A nanobody against a DUF559 domain-containing protein from Mesorhizobium sp.

The surface our nanobody covers is largely hydrophobic. Strands and helices of the target, a DUF559 domain-containing protein from Mesorhizobium sp., bring together a bed of leucine, isoleucine and phenylalanine side chains. The target's N-terminal loop runs along one side, offering its backbone for hydrogen bonds, and acidic helix residues line the rim.

Here is the target: MDLHIYPQHPVGKYRLDFAIPDKRIAIELDGHEYHKTKYQRTNDAKRDRWLYGQGWTVLRFTGTEIHQDLDRCLDEICTLVGVGRLNRPQK

And here is the starting nanobody: QVQLVESGGGLVQAGGSLKVSCAASGRTFFLYTMAWFRQAPGKEREFVSGIDTAGRTYYADSVKGRFTISRDNTKNTVSLQMDSLKPEDTAVYYCAALSFFLRDIPDEDEYRYWGQGTQVTVSS

A model of the two together, with the target as the first chain:
Amino acid sequence: MDLHIYPQHPVGKYRLDFAIPDKRIAIELDGHEYHKTKYQRTNDAKRDRWLYGQGWTVLRFTGTEIHQDLDRCLDEICTLVGVGRLNRPQK
Amino acid sequence: QVQLVESGGGLVQAGGSLKVSCAASGRTFFLYTMAWFRQAPGKEREFVSGIDTAGRTYYADSVKGRFTISRDNTKNTVSLQMDSLKPEDTAVYYCAALSFFLRDIPDEDEYRYWGQGTQVTVSS
């Protein structure tokens, strides 16, 4: 009911940048101002697939969009958190 | 995008109590660290109290033990209960918000959104 977002949340061997555990939503900040290496991309993909297998949804935001469009990023989080049950009108 | 509106300020005698509240617009409230600042005439604005998205609370030394911050994410409010008030607590009290993302960005500790303030006056 009461939603909280926690920084540096552990799940298995990984530490999520941010999490809403009651919804099993991970929020990953891709804060590279520069290009990722192929190694970094592979590790991110493996982590995302493992989290998916554990029932987590991963939302990934770039540093650029957070810097340029923060309010939209926060609004997207709220939409996805509420998409299933609370935002669907009943006929 | 968040609008903050303070209320509950007023005149109170020293030793008394007062509760100020801040109402936030929109559904993103639970994603913000919230804080109270205050500014007395002729002084710089100073931190009073904060509460982060995980519910952890923080207090300036000058108010510890007398003030209690709380938040209600279902009502989009943050409140500051002020007990044992002193004349030096007289100030305009401001509600401020900082998104959970910005805590990890290498930047100055700046709150992005601010209310217009509510006046608290403590008479002797």

Every structure here is computed, and every effect on binding is a prediction rather than a measurement. Numbering runs sequentially along each chain, with no antibody scheme. Target residues are always labelled as such, and all others belong to the binder. We compare each variant with the template, meaning the best design so far.

1. We begin in CDR1 with R27L and L31F. Arg27 forms a salt bridge with target Asp75, hydrogen-bonds to target Thr79 and rests on target Cys78, while Leu31 lies against target Ile5, Leu74 and Ile77. The variant comes out far behind in the prediction, with no reliable pose. Lost polar bonds or a crowded ring could be responsible, and we cannot separate the two.

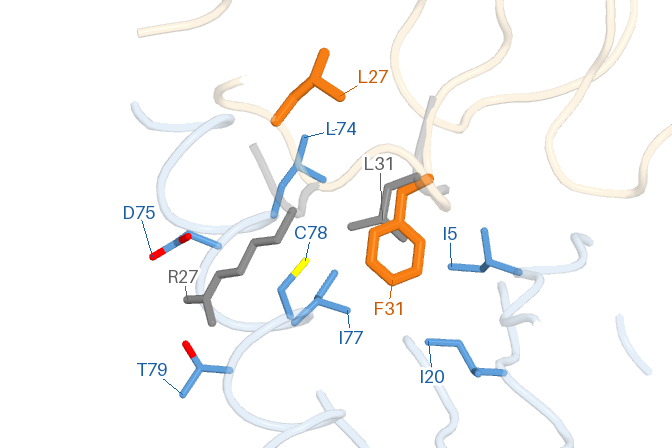
R27L and L31F placed on the template's pose near target Ile5, Leu74, Asp75 and Thr79, with old side chains gray, new ones orange and target residues blue. These views use one predicted model apiece and draw its polar contacts as dashes; the text goes by what most predictions agree on, which may be fewer bonds.

2. Next come A54G and G55T, in CDR2. Ala54 rests on target Tyr6, and Gly55 has no steady partner. Predicted affinity rises, and this becomes the template. Gly54 makes a backbone-to-backbone hydrogen bond with target Ile5, while Thr55 only grazes target His4. The loop probably settles closer against the target's backbone, though the credit belongs to the pair.

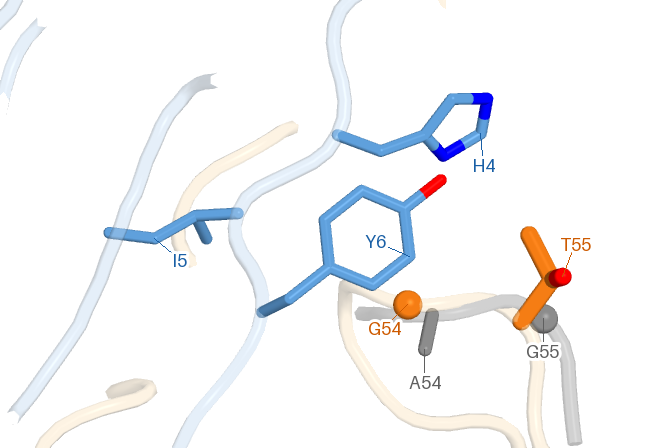
A54G and G55T beside target His4, Ile5 and Tyr6.

3. Now we combine R27E with L102Y. Arg27 still holds target Asp75, Cys78 and Thr79, whereas Leu102, in CDR3, has no lasting contact. The pair is predicted to impair binding severely, and no dependable pose emerges. There are thus no new contacts to explain the loss, and we should not yet blame either replacement.

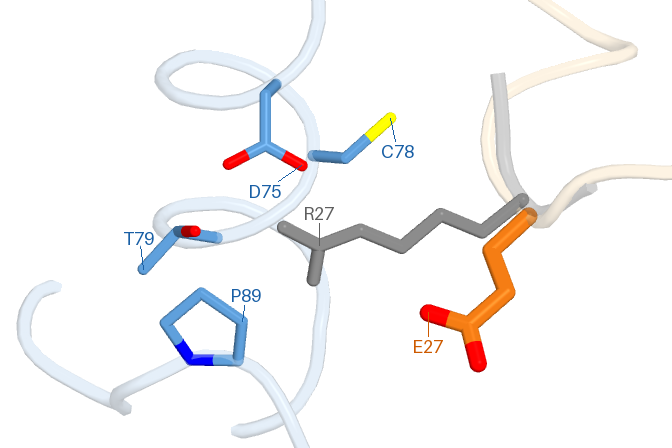
R27E placed on the template's pose, near target Asp75, Cys78 and Thr79.

4. G54F stands alone, replacing the glycine that bonds to the backbone of target Ile5. Predicted affinity falls sharply, and the complex cannot be placed with confidence. A large, rigid ring probably has no room where the two backbones run so close.

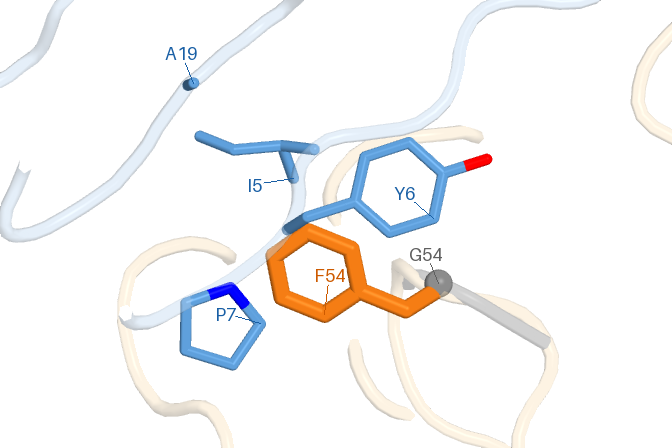
G54F placed on the template's pose, near target Ile5, Tyr6 and Pro7.

5. Here we have R27K and F101Y. Arg27 binds the rim at target Asp75 and Thr79, and Phe101, in CDR3, sits among target Phe18, Ile27, Leu29, Ile66, Leu70 and Leu74. In the prediction this variant lands far behind, without a trustworthy pose. Burying a hydroxyl with no hydrogen-bond partner is costly, so I suspect the tyrosine, although the lysine may contribute.

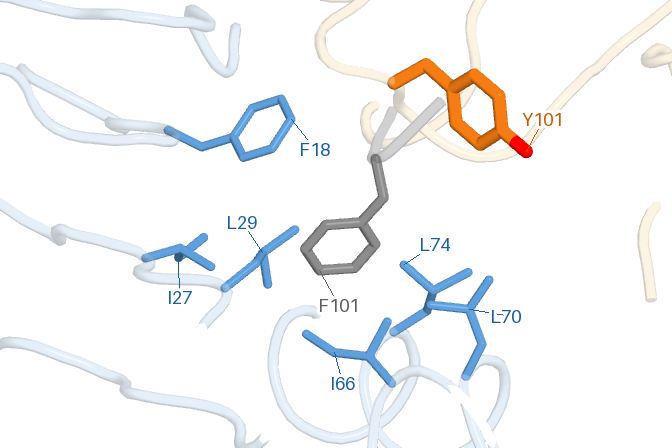
F101Y among target Phe18, Ile27, Leu29, Ile66, Leu70 and Leu74.

6. F100Y and R112K both lie in CDR3. Phe100 nestles against target Ile5, Phe18, Ile27, Leu74 and Ile77, and Arg112 leans on target Leu70. Together they are predicted to impair binding heavily, leaving the pose uncertain. Again a hydroxyl would enter oily surroundings, a plausible cause that we cannot untangle from the change at 112.

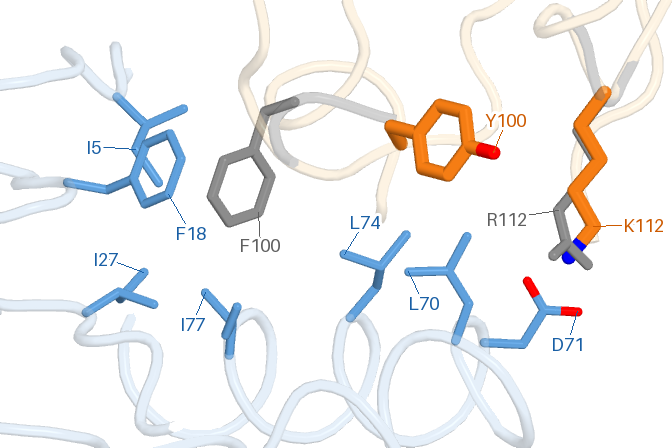
F100Y and R112K placed on the template's pose, near target Phe18, Ile27, Leu70 and Asp71.

7. We stay in CDR3 for L98K and L102Y. Neither leucine touches the target steadily. This variant comes out ahead in the prediction, and we carry both replacements forward. Tyr102 now lies on target Ile66, and Ser99 reaches target Leu74, so the loop seems to cover more of the hydrophobic bed. Lys98 has no steady contact, so any help it gives is presumably indirect.

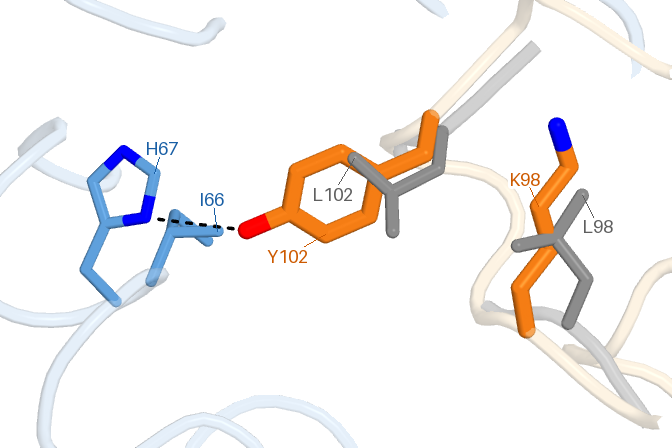
L98K and L102Y, with target Ile66 and His67.

8. Back in CDR1, we take R27N and F30L. Arg27 hydrogen-bonds to target Thr79 and the backbone of target Asp75, and Phe30 touches target Leu3 and Cys78. Predicted affinity holds about level, so the template stays. Asn27 finds the backbone of target Gly84, and Leu30 keeps hold of target Leu3. Apparently the arginine's bonds are replaceable, and leucine can serve at 30 in this pairing.

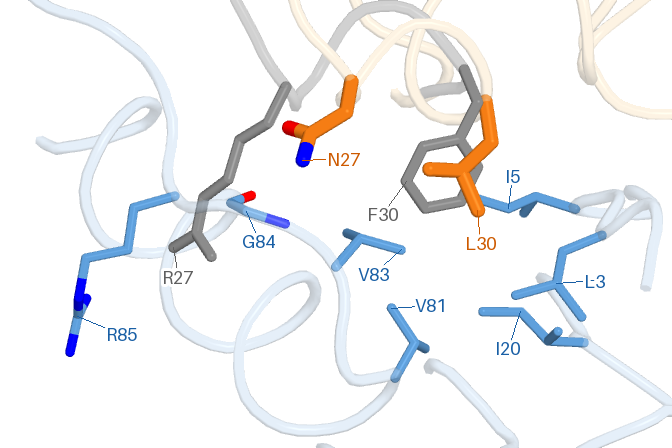
R27N and F30L near target Leu3, Ile5, Gly84 and Arg85.

9. G54D puts an acid in place of the glycine bonded to target Ile5. The prediction barely moves, and we keep glycine. Asp54 gives up that backbone bond but rests on target Tyr6 and Pro7. The exchange seems roughly even, suggesting room here for a modest side chain.

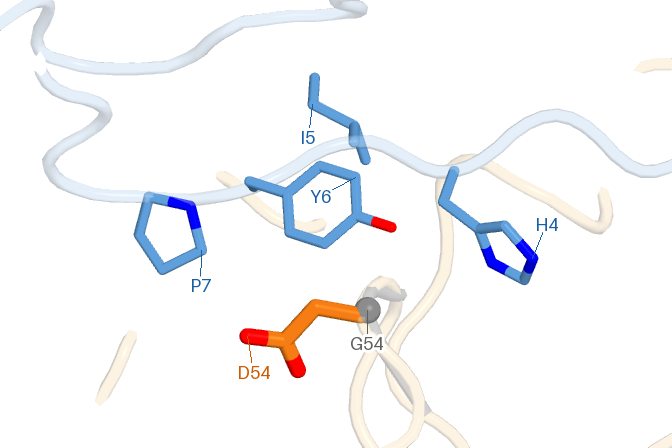
G54D beside target Ile5, Tyr6 and Pro7.

10. Consider Y32G with Y102E. Tyr32 covers target Leu74, and Tyr102 covers target Ile66. There is a steep fall in predicted affinity, and no convincing pose. Both replacements take a ring off a hydrophobic residue, and one puts a charge in its place, so either could account for it.

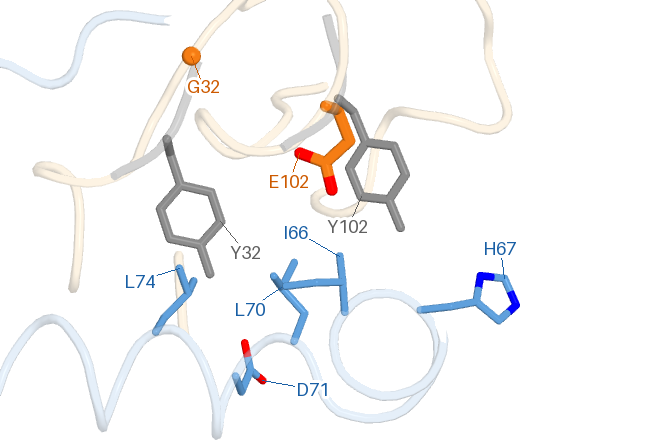
Y32G and Y102E, with target Ile66, Leu70 and Leu74.

11. R27E now appears by itself, removing the arginine's contacts with target Asp75, Cys78 and Thr79. It is predicted to improve binding, and it joins the template. Glu27 only brushes target Arg85, though their opposite charges may help. Elsewhere, Phe30 shifts onto target Ile5, and Thr53 gains a backbone bond to the same residue. Notice that this design differs from variant 3 only in having lysine at 98. That residue therefore matters in the prediction, perhaps by shaping CDR3.

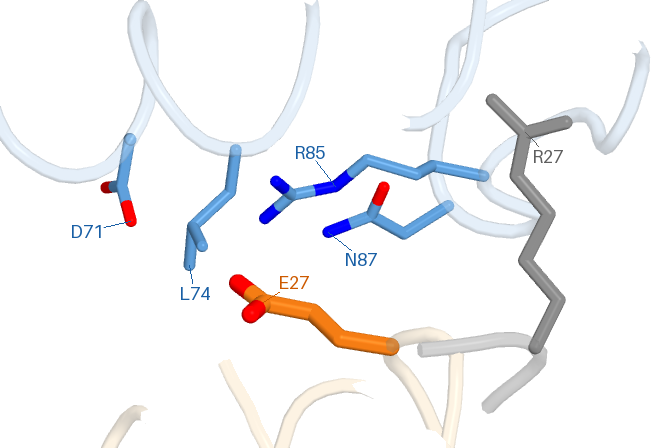
R27E near target Asp71, Leu74 and Arg85, with the earlier binder laid onto the variant's pose.

12. We turn to F30V and D52S. Phe30 lies on target Leu3 and Ile5, and Asp52, in CDR2, on target Pro7. The result is far behind in the prediction. Val30 touches target Leu3 and Val83 but misses target Ile5, and Ser52 has no steady partner. Both shorter side chains seem to loosen the hold on the N-terminal loop, and we cannot say which matters more.

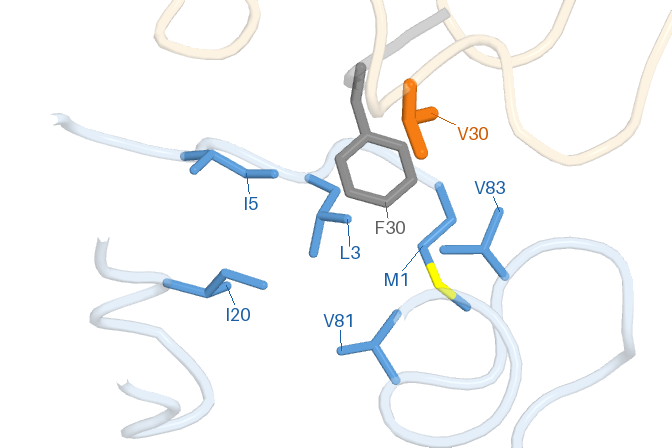
F30V near target Leu3, Ile5 and Val83.

13. F100D is a single replacement of the ring that sits against target Ile5, Phe18, Ile27 and Ile77. Predicted affinity falls drastically, and no stable picture of the complex remains. Aspartate would leave a cavity and bury a charge. With variant 6, this suggests that the pocket dislikes polar groups.

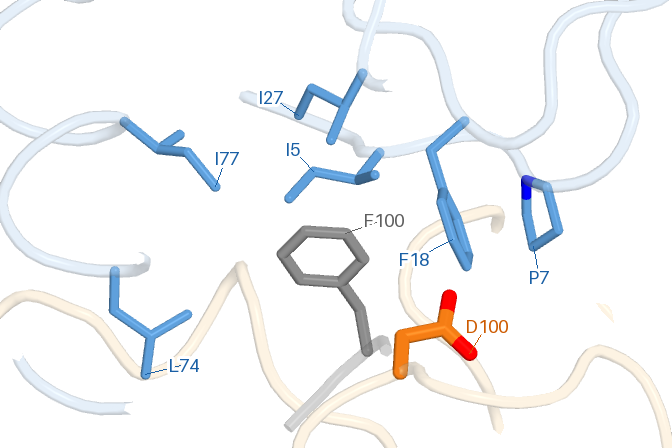
F100D placed on the template's pose, among target Ile5, Phe18, Ile27 and Ile77.

14. G54A and K98L restore two starting residues. Gly54 bonds to the backbone of target Ile5, while Lys98 has no steady contact. The combination is predicted to impair binding greatly, and its pose is unreliable. Position 54 has already accepted aspartate, and variant 3 also had Leu98 alongside Glu27 and Tyr102, so losing the lysine is the likelier cause. The contacts do not tell us why.

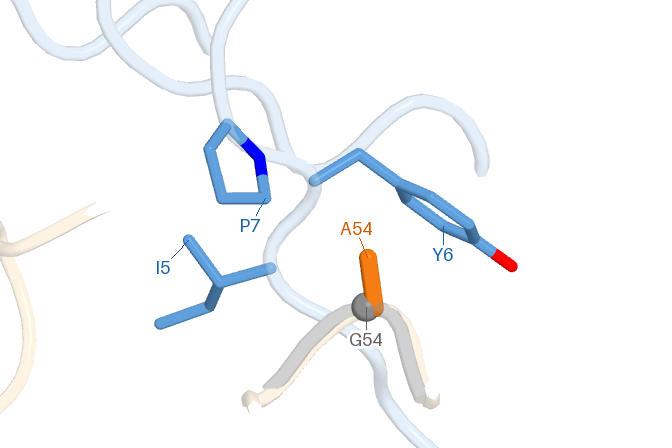
G54A placed on the template's pose, beside target Ile5, Tyr6 and Pro7.

15. Now take L31R and D52N. Leu31 rests on target Leu74, and Asp52 on target Pro7. The prediction puts this variant far behind and offers no firm pose. Arginine would bring a charge onto a hydrophobic helix face. However, both variants that replace Asp52 fare badly, so we cannot dismiss the asparagine.

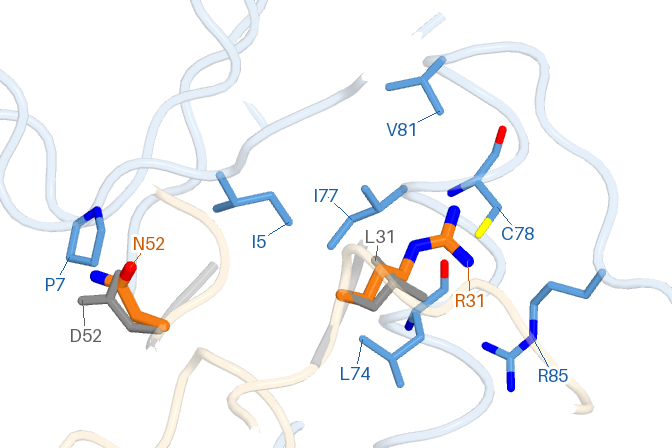
L31R and D52N placed on the template's pose, near target Pro7, Leu74, Ile77 and Arg85.

16. F30W enlarges the ring lying on target Leu3 and Ile5. Predicted affinity falls, plainly though not drastically. Trp30 keeps those partners and adds target Ile20, Ile77, Cys78 and Val81. But Thr53 loses its backbone-to-backbone bond with target Ile5, and framework Asn73 loses its bond to target Leu3. The larger ring may prise the N-terminal loop away, so that extra packing costs more than it earns.

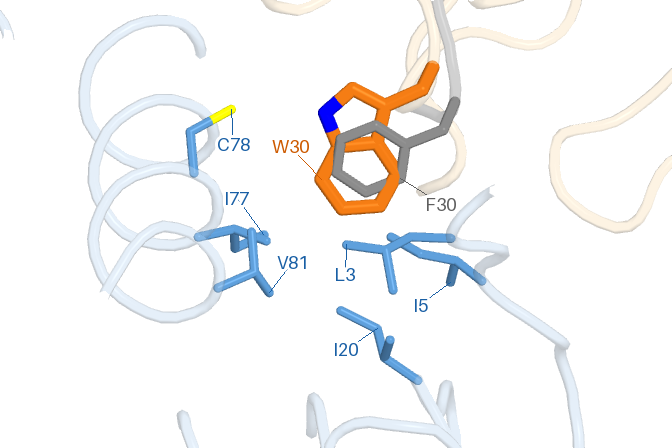
F30W among target Leu3, Ile5, Ile20, Ile77, Cys78 and Val81.

17. G54S comes with S99A. Gly54 bonds to target Ile5, and Ser99 touches target Leu70. The two leave predicted affinity essentially unchanged, and neither is carried forward. Ser54 preserves the backbone bond and adds target Tyr6, while Ala99 touches target Leu70 and Leu74. Both positions appear to tolerate these small side chains.

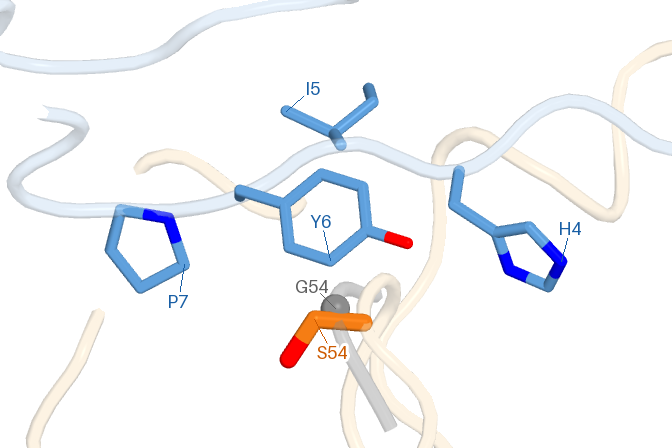
G54S beside target His4, Ile5, Tyr6 and Pro7.

18. Here the replacements are Y32D and T53F. Tyr32 now only skims target Leu74 and Arg85, while Thr53 hydrogen-bonds to target His4 and Ile5 and also packs against the latter. This variant comes out a long way behind in the prediction, with no credible pose. Phenylalanine lacks threonine's hydroxyl and probably crowds the paired backbones. Still, both variants that remove Tyr32 do poorly, so its loss may count too.

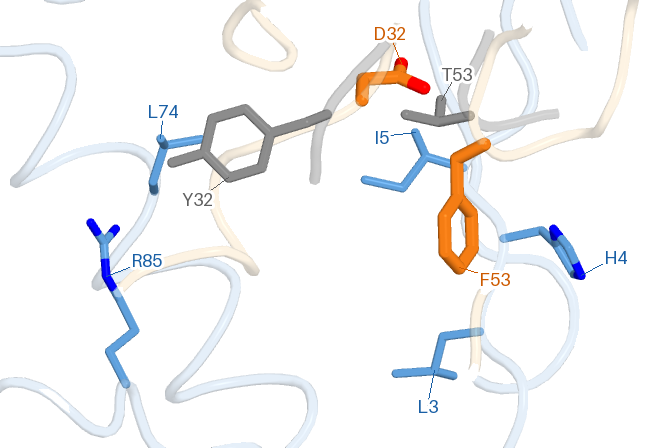
Y32D and T53F placed on the template's pose, near target His4, Ile5, Leu74 and Arg85.

19. We pair G54S with E108L. Gly54 has its backbone bond to target Ile5, and Glu108, in CDR3, has no steady partner. The prediction is about even, and the template stands. Ser54 again keeps the bond and touches target Tyr6, though Thr53 loses its bond to target His4. Leu108 stays clear of the target, which probably explains why its hydrophobicity brings nothing.

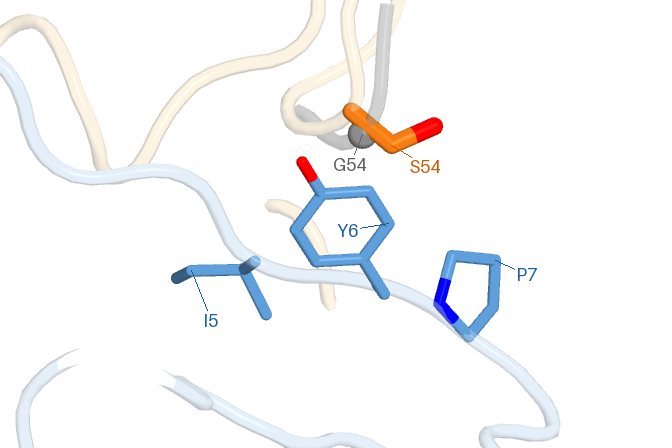
G54S beside target Ile5, Tyr6 and Pro7.

The best design overall is variant 11, which carries R27E, A54G, G55T, L98K and L102Y. It comes out far ahead of the starting nanobody in the prediction, with a confidently modelled interface.

Its sequence is: QVQLVESGGGLVQAGGSLKVSCAASGETFFLYTMAWFRQAPGKEREFVSGIDTGTRTYYADSVKGRFTISRDNTKNTVSLQMDSLKPEDTAVYYCAAKSFFYRDIPDEDEYRYWGQGTQVTVSS

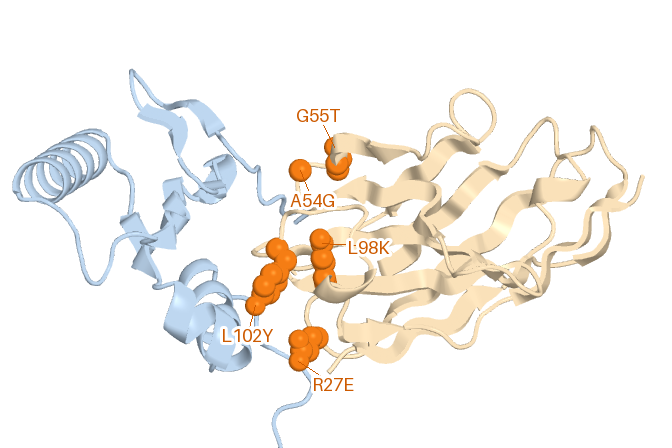
The whole final complex, with the target pale blue, the binder pale orange and the side chains that differ from the start as orange spheres.

So what does this target want? At the centre, the predictions favor phenylalanines at binder positions 100 and 101, filling the bed around target Phe18, Ile27 and Ile77. Tyr102 extends that cover to target Ile66, Leu31 rests on target Leu74, and Arg112 forms a salt bridge with target Asp71 at the rim.

Along the target's N-terminal loop, they favor a close fit with backbone hydrogen bonds: threonine at 53, Asn73 from the framework, and glycine or a small residue such as serine at 54. Position 30 suits a hydrophobic side chain about the size of phenylalanine or leucine. They also favor lysine at 98, although it has no steady contact, and glutamate at 27 when that lysine is present.

The predictions argue against charge at 100, a large ring at 54 and tryptophan at 30. On weaker evidence, from paired replacements, they also discourage hydroxyls at 100 and 101, charge at 31 or 102, bulk at 53, and giving up Tyr32 or Asp52.